An antibody Fv against an ArsR/SmtB family transcription factor

The starting design was an antibody Fv with no reliably predicted position on its target, a gammaproteobacterial metalloregulator of the ArsR/SmtB family. Nothing here was made or tested, and all structures and binding effects were computed.

Target: MASHAVELLKAMANEWRLMILCQLADGEKTVSELQSILGLSQSALSQHLAVLRRERVVSARKHAQSVSYSLAGEAAPKVMHTLHEVFCEAQGGE

Starting design: VH: DVQLVESGGGLVQPGGSRKLSCAASGFTFSDYHMHWVRQAPEMGLEWVAYINDEGNTTYYGDTVKGRFTISRDNPKNTLFLQMTSLRSEDTAMYYCARTKVYEGSKPEWFDYWGQGTSVTVSS VL: NIMLTQSPSSLAVSAGERVTMSCKSTQSHLYGSIFPNPLAWYQQKPGQSPKLLIYWTSNRASGVPDRFTGSGSGTDFTLTINSVQPEDLAVYYCHQNDVPRTFGGGTKLEIK

Predicted structure:
């Protein structure tokens, strides 16, 4: 139980991985779309996606010659929602 | 010094074709994603096309999709835009612009722009 | 497509005045407020190509004077010039890097 929570938090504790998750929150995106938006090298993006996939935060879907990613499970979206509530309130809460 | 020099513009008839070039120097071209951005006379900026650093991923604006092809030759430090089925609304100054491929810092999109090459599609 | 609406379309001010211009998008990512959006500002002086001023909403590009400040979140973004100088005569464009990429229509700044 606590071990799974720690691994989830470790997977999310990176600025680039959080940005990837934010992009996927609006729906599935291909690897090429994510690269174009974020500007990472293919190798750097692949390494981050591998971390997220290993911890089952995202899932990959292969279609024809492209690979797409989407959020997996409910845990990461709930953590992201909490971060949004804590850090992005118009009321000045930090 | 960083330079991006566009060429290949000029006057062309509607329905015609034109291939633009962008010569890069002063930096490692293959470390950059590349773009074409255009500006019609007295108008704002419109993004036209994207190609990644390796040249294997491309995206196009809706107004040019199916008519324009972006490509690059990394050994020759050159970016291209092949334009076909040209229309009067394609009349614009065409800029090439770069975006650094990043592995650890936030990217600065379009941190350098060329001087532009003018394309006029006259009726 | 995400559309960007800039306002005002033009303005004229005296040197030394503070100027604020707006860029509003038609939509944002679900959690776009958690991190600065990849919203950029470009300056285009007469007869020149655009130059990057601000990236990731609030980061000044290298060589950009302190008087330029970017801010905003969600769908509402601003560029502020704290004390306008004569050389700031330009059109200012905002830009978002989602697919397809779009620019705002521009805000033309004139100095009286």
């Amino acid at each position: 139980m606590a071990s799974h929570a720690v691994e989830l938090l470790k997977a999310m504790a990176n600025e680039w991985r959080l940005m990837i998750l934010c992009q996927l929150a609006d729906g599935e995106k291909t690897v090429s779309e994510l690269q174009s938006i974020l500007g990472l090298s293919q190798s750097a993006l692949s390494q981050h996606l591998a971390v997220l996939r290993r911890e089952r935060v995202v899932s990959a879907r292969k279609h024809a010659q492209s690979v797409s990613y989407s959020l997996a499970g409910e845990a990461a979206p709930k953590v992201m929602h909490t971060l949004h509530e804590v850090f992005c309130e118009a009321q000045g809460g930090e | 010094d960083v330079q991006l020099v566009e060429s290949g513009g000029g006057l062309v008839q509607p329905g015609g074709s034109r291939k633009l070039s962008c010569a890069a120097s002063g930096f490692t071209f293959s470390d950059y994603h590349m773009h074409w951005v255009r500006q019609a006379p007295e108008m704002g900026l419109e993004w036209v096309a994207y190609i990644n650093d390796e040249g294997n991923t491309t995206y196009y604006g809706d107004t040019v999709k199916g008519r324009f092809t972006i490509s690059r030759d990394n050994p020759k430090n050159t970016l291209f835009l092949q334009m076909t089925s040209l229309r009067s609304e394609d009349t614009a100054m065409y800029y090439c612009a770069r975006t650094k491929v990043y592995e650890g810092s936030k990217p600065e999109w379009f941190d350098y722009w060329g001087q532009g090459t003018s394309v006029t599609v006259s009726s | 497509n995400i559309m960007l609406t800039q306002s005002p379309s033009s303005l004229a001010v005296s040197a030394g005045e503070r100027v604020t211009m707006s860029c509003k998008s038609t939509q944002s990512h679900l959690y776009g407020s958690i991190f600065p959006n990849p919203l950029a500002w470009y300056q285009q002086k007469p007869g020149q190509s655009p130059k990057l001023l601000i990236y990731w909403t609030s980061n000044r590009a290298s060589g950009v004077p302190d008087r330029f400040t970017g801010s905003g979140s969600g769908t509402d973004f601003t560029l502020t010039i704290n004390s306008v100088q004569p050389e700031d005569l330009a059109v200012y464009y905002c830009h978002q890097n989602d697919v397809p990429r779009t620019f705002g229509g521009g805000t033309k700044l004139e100095i009286k």

H: and L: mark heavy- and light-chain residues, numbered sequentially along each chain. Residues without a prefix belong to the target.

Round 1 tried L:N97H in CDR-L3, where the asparagine had no assignable contacts. Built from the starting design, the variant was predicted to be the weaker binder. It found no settled pose either, so contacts could not explain the difference.

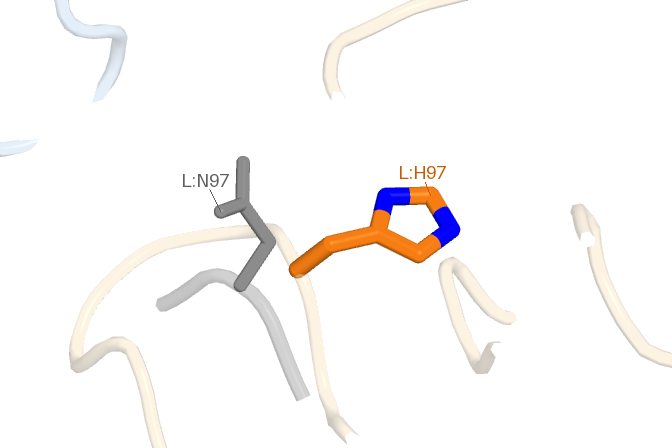
L:N97H, with the old binder laid onto the new pose and no target residue near enough to draw; close-ups show old side chains gray, new ones orange and target residues blue. Each close-up shows one of several predicted models, with close polar atoms joined by dashes; a bond that most other predictions lack is treated as absent in the text.

Round 2 made H:K106N in CDR-H3, replacing a lysine with no known partner. Predicted affinity decreased relative to the start. The pose remained uncertain and offered no explanation.

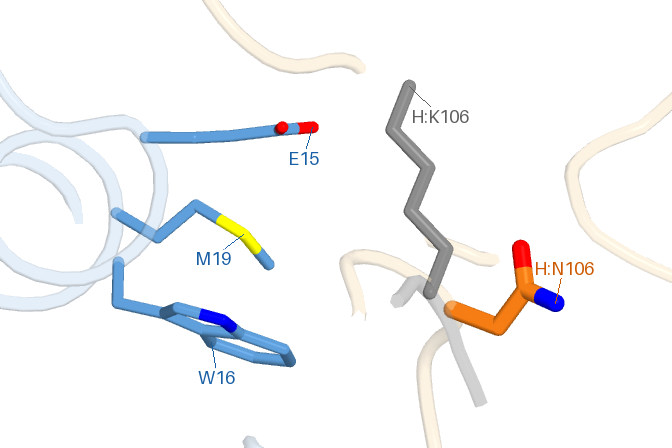
H:K106N with target residues E15, W16 and M19.

Round 3 combined H:T99R, H:Y102P and H:S105P in CDR-H3, none of whose original residues had defined contacts. Modelled binding improved, and this became the best design so far. The Fv now had a credible pose. H:R99 hydrogen-bonded to the backbone of S36 and I37, H:P102 lay against W16, G39 and L40, and H:P105 met E15. Arginine suits the exposed carbonyls at a helix end, and prolines may have stiffened the binder's loop, but no single change could be credited.

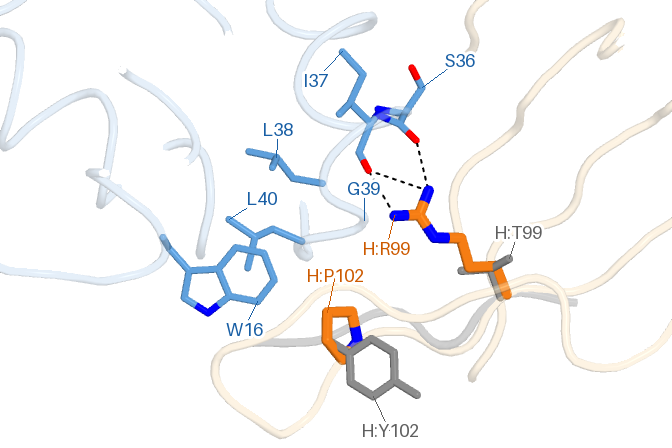
H:Y102P and H:T99R with W16 and the stretch from S36 to L40.

Round 4 made H:P102Y, H:P105S and L:N97L. The prolines had rested on W16, G39, L40 and E15, while L:N97 grazed I37. The variant showed reduced predicted binding. H:Y102 kept W16 and made a backbone hydrogen bond with G39, but H:S105 had no steady partner, L:L97 still only grazed I37, and H:P107 left M19. This fitted a role for the prolines, though the leucine might have shared the blame.

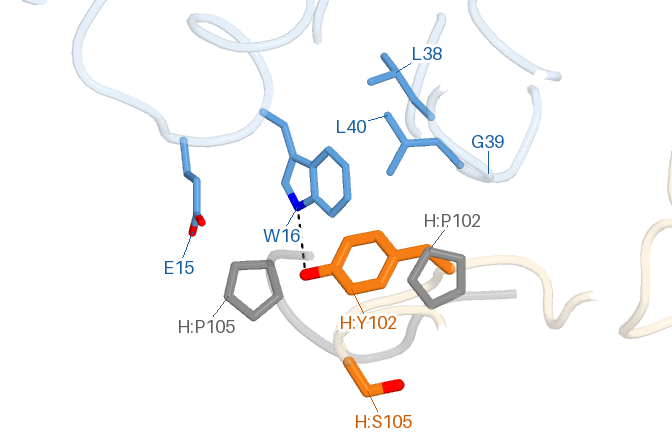
H:P102Y and H:P105S with E15, W16, G39 and L40.

Round 5 tested L:N97R alone, at the position brushing I37. Placed in the best design so far, it shifted computed binding unfavorably. The new arginine and L:R101 both packed on I37, but H:P102 lost L40, H:P107 lost W16 and L:Y31 lost H84. The local gain apparently cost contacts across the interface.

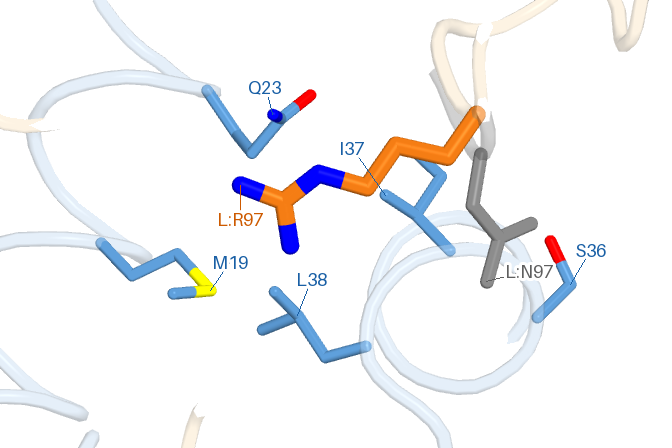
L:N97R with S36, I37 and L38.

Round 6 brought together H:P105Y, L:Y31T and L:V99F. The proline had touched E15, the CDR-L1 tyrosine A25, M80 and H84, and the CDR-L3 valine K29, E33 and I37. This variant was predicted to be by far the weaker binder. It had no dependable pose, perhaps because several separate footholds were altered at once.

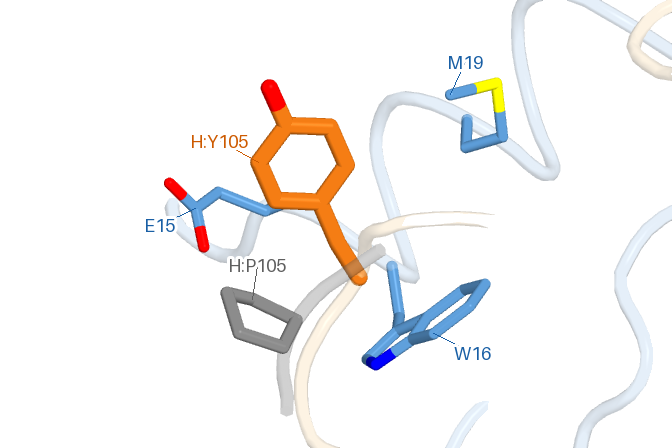
H:P105Y with E15, W16 and M19.

Round 7 made H:Y59N in CDR-H2, where the tyrosine lay along S32, E33 and S36 and hydrogen-bonded to E33. Predicted affinity fell. Asparagine barely reached those residues, and L:V99 lost K29. It was probably too short to cover the helix face as the ring had.

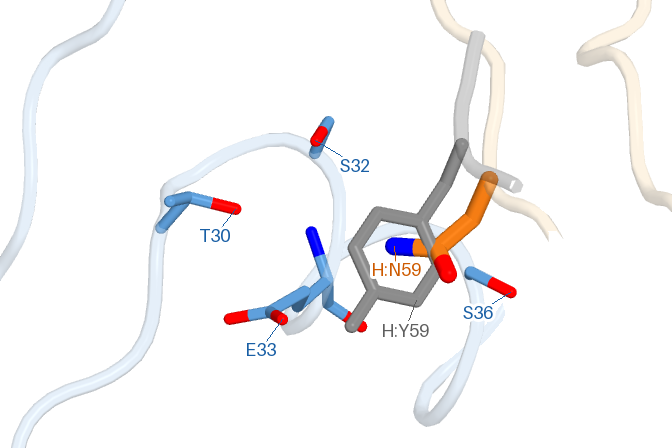
H:Y59N with S32, E33 and S36.

Round 8 tried H:P107W, replacing a CDR-H3 proline that sat on W16 and M19. Modelled binding was impaired. Tryptophan kept those partners and added I37 and L38, but H:T57 stopped packing on Q35 and L:V99 on K29. Its bulk, or the freer backbone, may have unsettled the fit elsewhere.

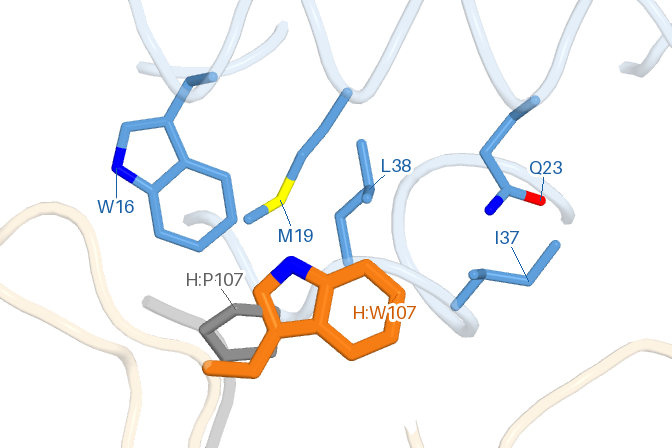
H:P107W with W16, M19, I37 and L38.

Round 9 made L:R101W in CDR-L3, where arginine packed on S36 and hydrogen-bonded to its side chain and backbone. The variant showed improved predicted binding and was carried forward. Tryptophan kept only the packing. In CDR-H2, H:N52 and H:D53 took over hydrogen bonding to Q35 from H:T57, H:Y50 left Q35, and H:Y59 bonded to the E33 backbone. The gain may have come from this reseating, or from sparing a charge the cost of burial.

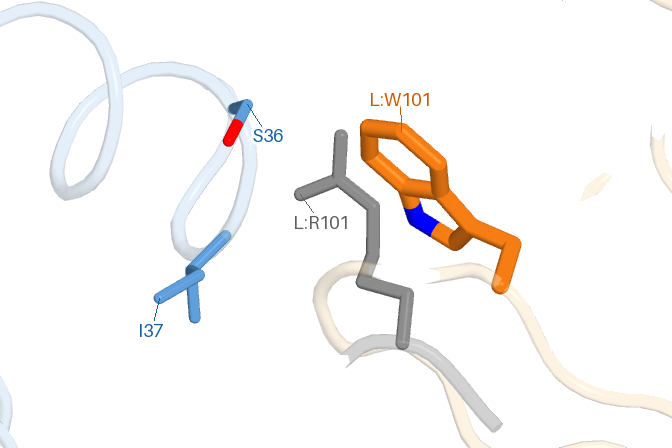
L:R101W with S36 and I37.

Round 10 combined H:N52H, H:D53N and L:F35K. The heavy-chain pair had bonded to Q35, and the CDR-L1 phenylalanine had covered L18, M19 and C22. Together the changes shifted computed binding strongly for the worse. The pose moved: H:H52 held Q35 and bonded to the L40 backbone, but H:N53 lost steady contact, L:K35 lost L18, and H:V101 left L40 and S41. Lysine on a hydrophobic patch was a plausible culprit, though it was not tested alone.

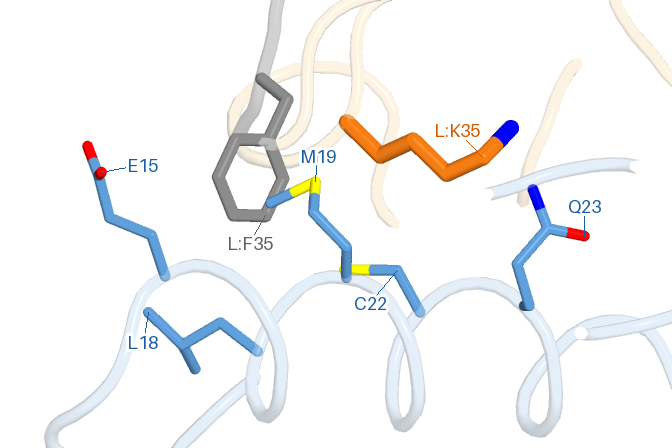
L:F35K with L18, M19 and C22.

Round 11 made H:Y50W, H:P107A and L:Y31L, whose old residues touched, respectively, S36, W16 and M19, and A25 and M80. The variant was the weaker predicted binder. H:W50 added Q35 and L:L31 moved to C22, L83 and H84, but H:A107 only skimmed W16 and L38. H:D53 lost its bond to Q35, and H:Y59 slipped from the E33 backbone and S36. The new contacts apparently did not repay these losses.

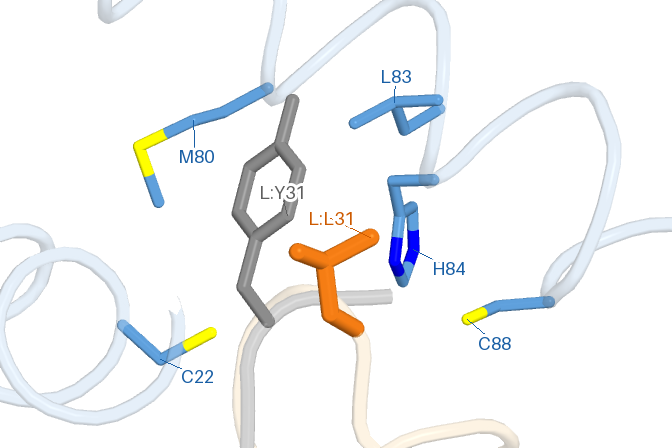
L:Y31L with C22, M80, L83 and H84, the old binder laid onto the new pose.

Round 12 tried H:E54D, shortening a CDR-H2 glutamate that just reached Q42. Predicted affinity decreased. Aspartate had no steady partner, while H:P107 picked up L38. Such small differences did not readily explain the result.

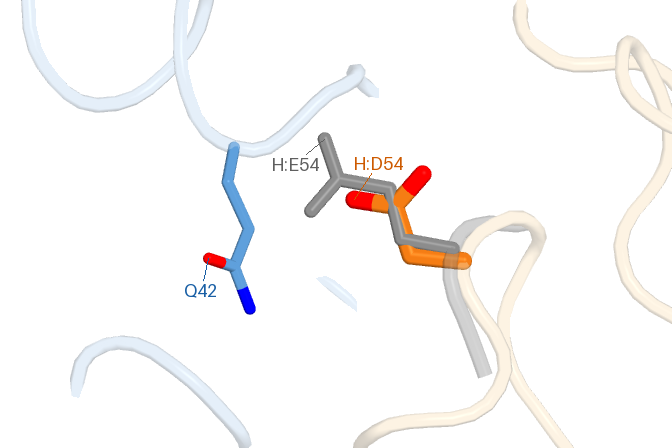
H:E54D with Q42.

Round 13 made L:P38L in CDR-L1, where the proline had no lasting target contact. Modelled binding improved greatly, giving a new best design so far. Leucine packed on I37, L:H29 and the L:L30 backbone engaged D26, and L:Y31 regained H84, although L:F35 left L18. Leucine is a natural partner for an exposed isoleucine, and removing the proline may also have let the loop settle onto the target.

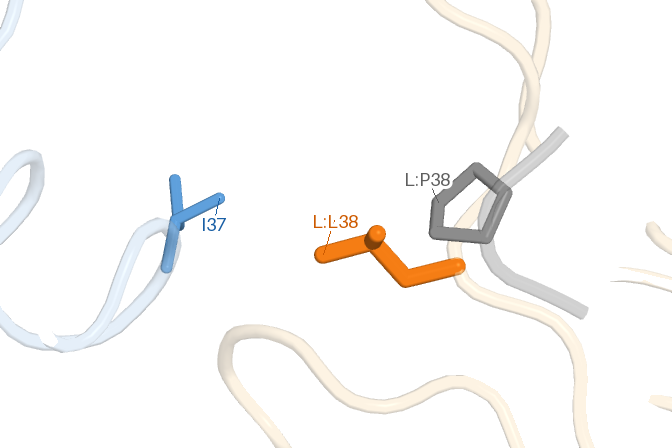
L:P38L with I37.

Round 14 tested L:N97Y, with the asparagine still at the edge of I37. The variant showed sharply reduced predicted binding. Tyrosine came no closer, H:H33 lost its packing on Q35, H:Y59 lost its bond to E33, and L:F35 replaced L:I34 on L18. Every substitute tried here was bulkier than asparagine, so space may have been limiting.

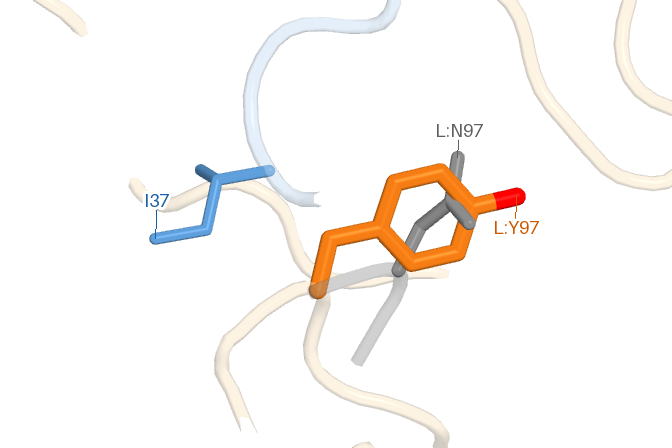
L:N97Y with I37.

Round 15 combined H:Y59W, H:R99G and L:D98Y. The tyrosine had held S32, E33 and S36, the arginine the S36 and I37 backbone, and the CDR-L3 aspartate had touched I37. The set shifted computed binding very unfavorably. No reliable pose remained. All the changes bore on the same helix, and glycine could not replace the arginine's side-chain bonds, but their effects could not be separated.

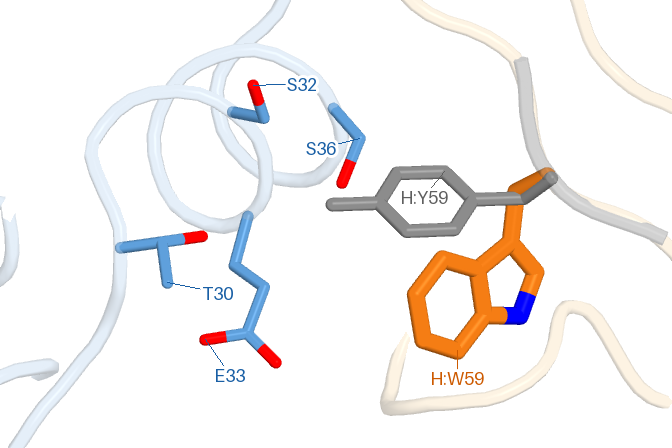
H:Y59W with S32, E33 and S36, the variant laid onto the earlier design's pose.

Round 16 made H:P102Y, H:P105D and L:W101R, replacing residues that packed, respectively, on W16 and G39, on E15, and on S36. This was predicted to be a much weaker binder. L:R101 recovered its hydrogen bonds to S36, but H:Y102 scarcely touched W16 and H:D105 scarcely touched E15, which may have repelled it. H:N56 lost Q42, and L:F35 lost C22 and Q23. The restored bonds seemingly could not offset the looser packing.

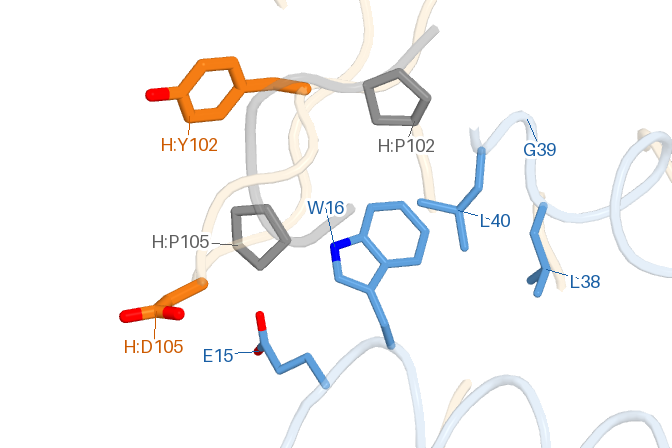
H:P102Y and H:P105D with E15, W16, G39 and L40.

Round 17 tried H:E54P, H:R99N and L:Y31I. The glutamate had grazed Q42, the arginine had bonded to the S36 and I37 backbone, and the tyrosine had spanned A25, M80, H81 and H84. Predicted affinity dropped steeply. H:P54 packed on Q42, but H:N99 had no steady contact, L:I31 moved to M19, Q23, I37 and L38, and H:Y50 and H:Y59 left S36. Losing the arginine's reach and the tyrosine's ring together probably loosened the original grip.

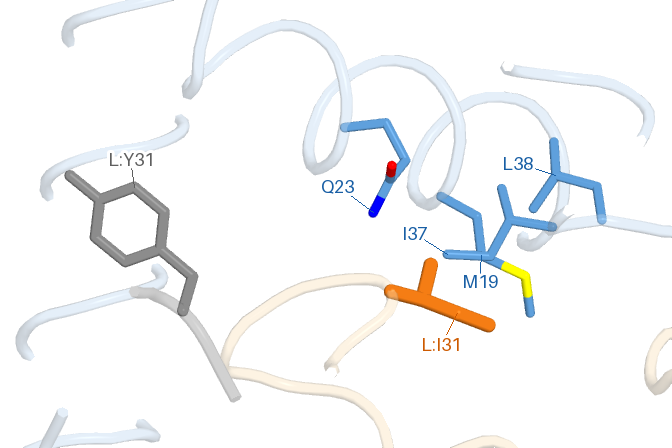
L:Y31I with M19, Q23, I37 and L38, the old binder laid onto the new pose.

The best design overall came from round 13 and carried H:T99R, H:Y102P, H:S105P, L:P38L and L:R101W. It had a confidently modelled interface and was predicted to bind far better than the start.

Final design: VH: DVQLVESGGGLVQPGGSRKLSCAASGFTFSDYHMHWVRQAPEMGLEWVAYINDEGNTTYYGDTVKGRFTISRDNPKNTLFLQMTSLRSEDTAMYYCARRKVPEGPKPEWFDYWGQGTSVTVSS VL: NIMLTQSPSSLAVSAGERVTMSCKSTQSHLYGSIFPNLLAWYQQKPGQSPKLLIYWTSNRASGVPDRFTGSGSGTDFTLTINSVQPEDLAVYYCHQNDVPWTFGGGTKLEIK

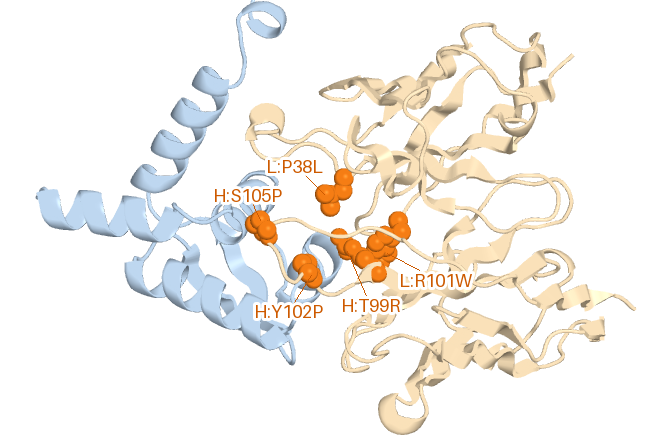
The final complex, with the target pale blue, the binder pale orange and side chains that differ from the start as orange spheres.

The predictions favored a close grip on the target helix from S32 to L38. This meant tyrosine at H:59 along its face, arginine at H:99 bonding to the backbone near its end, tryptophan at L:101 on S36 and leucine at L:38 on I37, with polar H:N52 and H:D53 bonding to Q35. Against E15, W16 and M19, the favored CDR-H3 had compact prolines at H:102, H:105 and H:107. CDR-L1 supplied aromatic and aliphatic cover through L:Y31, L:I34 and L:F35 for the surface around M19, C22, M80 and H84, and polar contacts to D26.

Single changes argued against enlarging L:N97, putting tryptophan at H:107, or shortening H:Y59 or H:E54. Combined changes argued, less directly, against shortening H:R99, replacing L:Y31, or putting a charge at L:35 or H:105. Extra contacts at a changed residue often came with worse predicted binding when neighboring loops lost their own hold.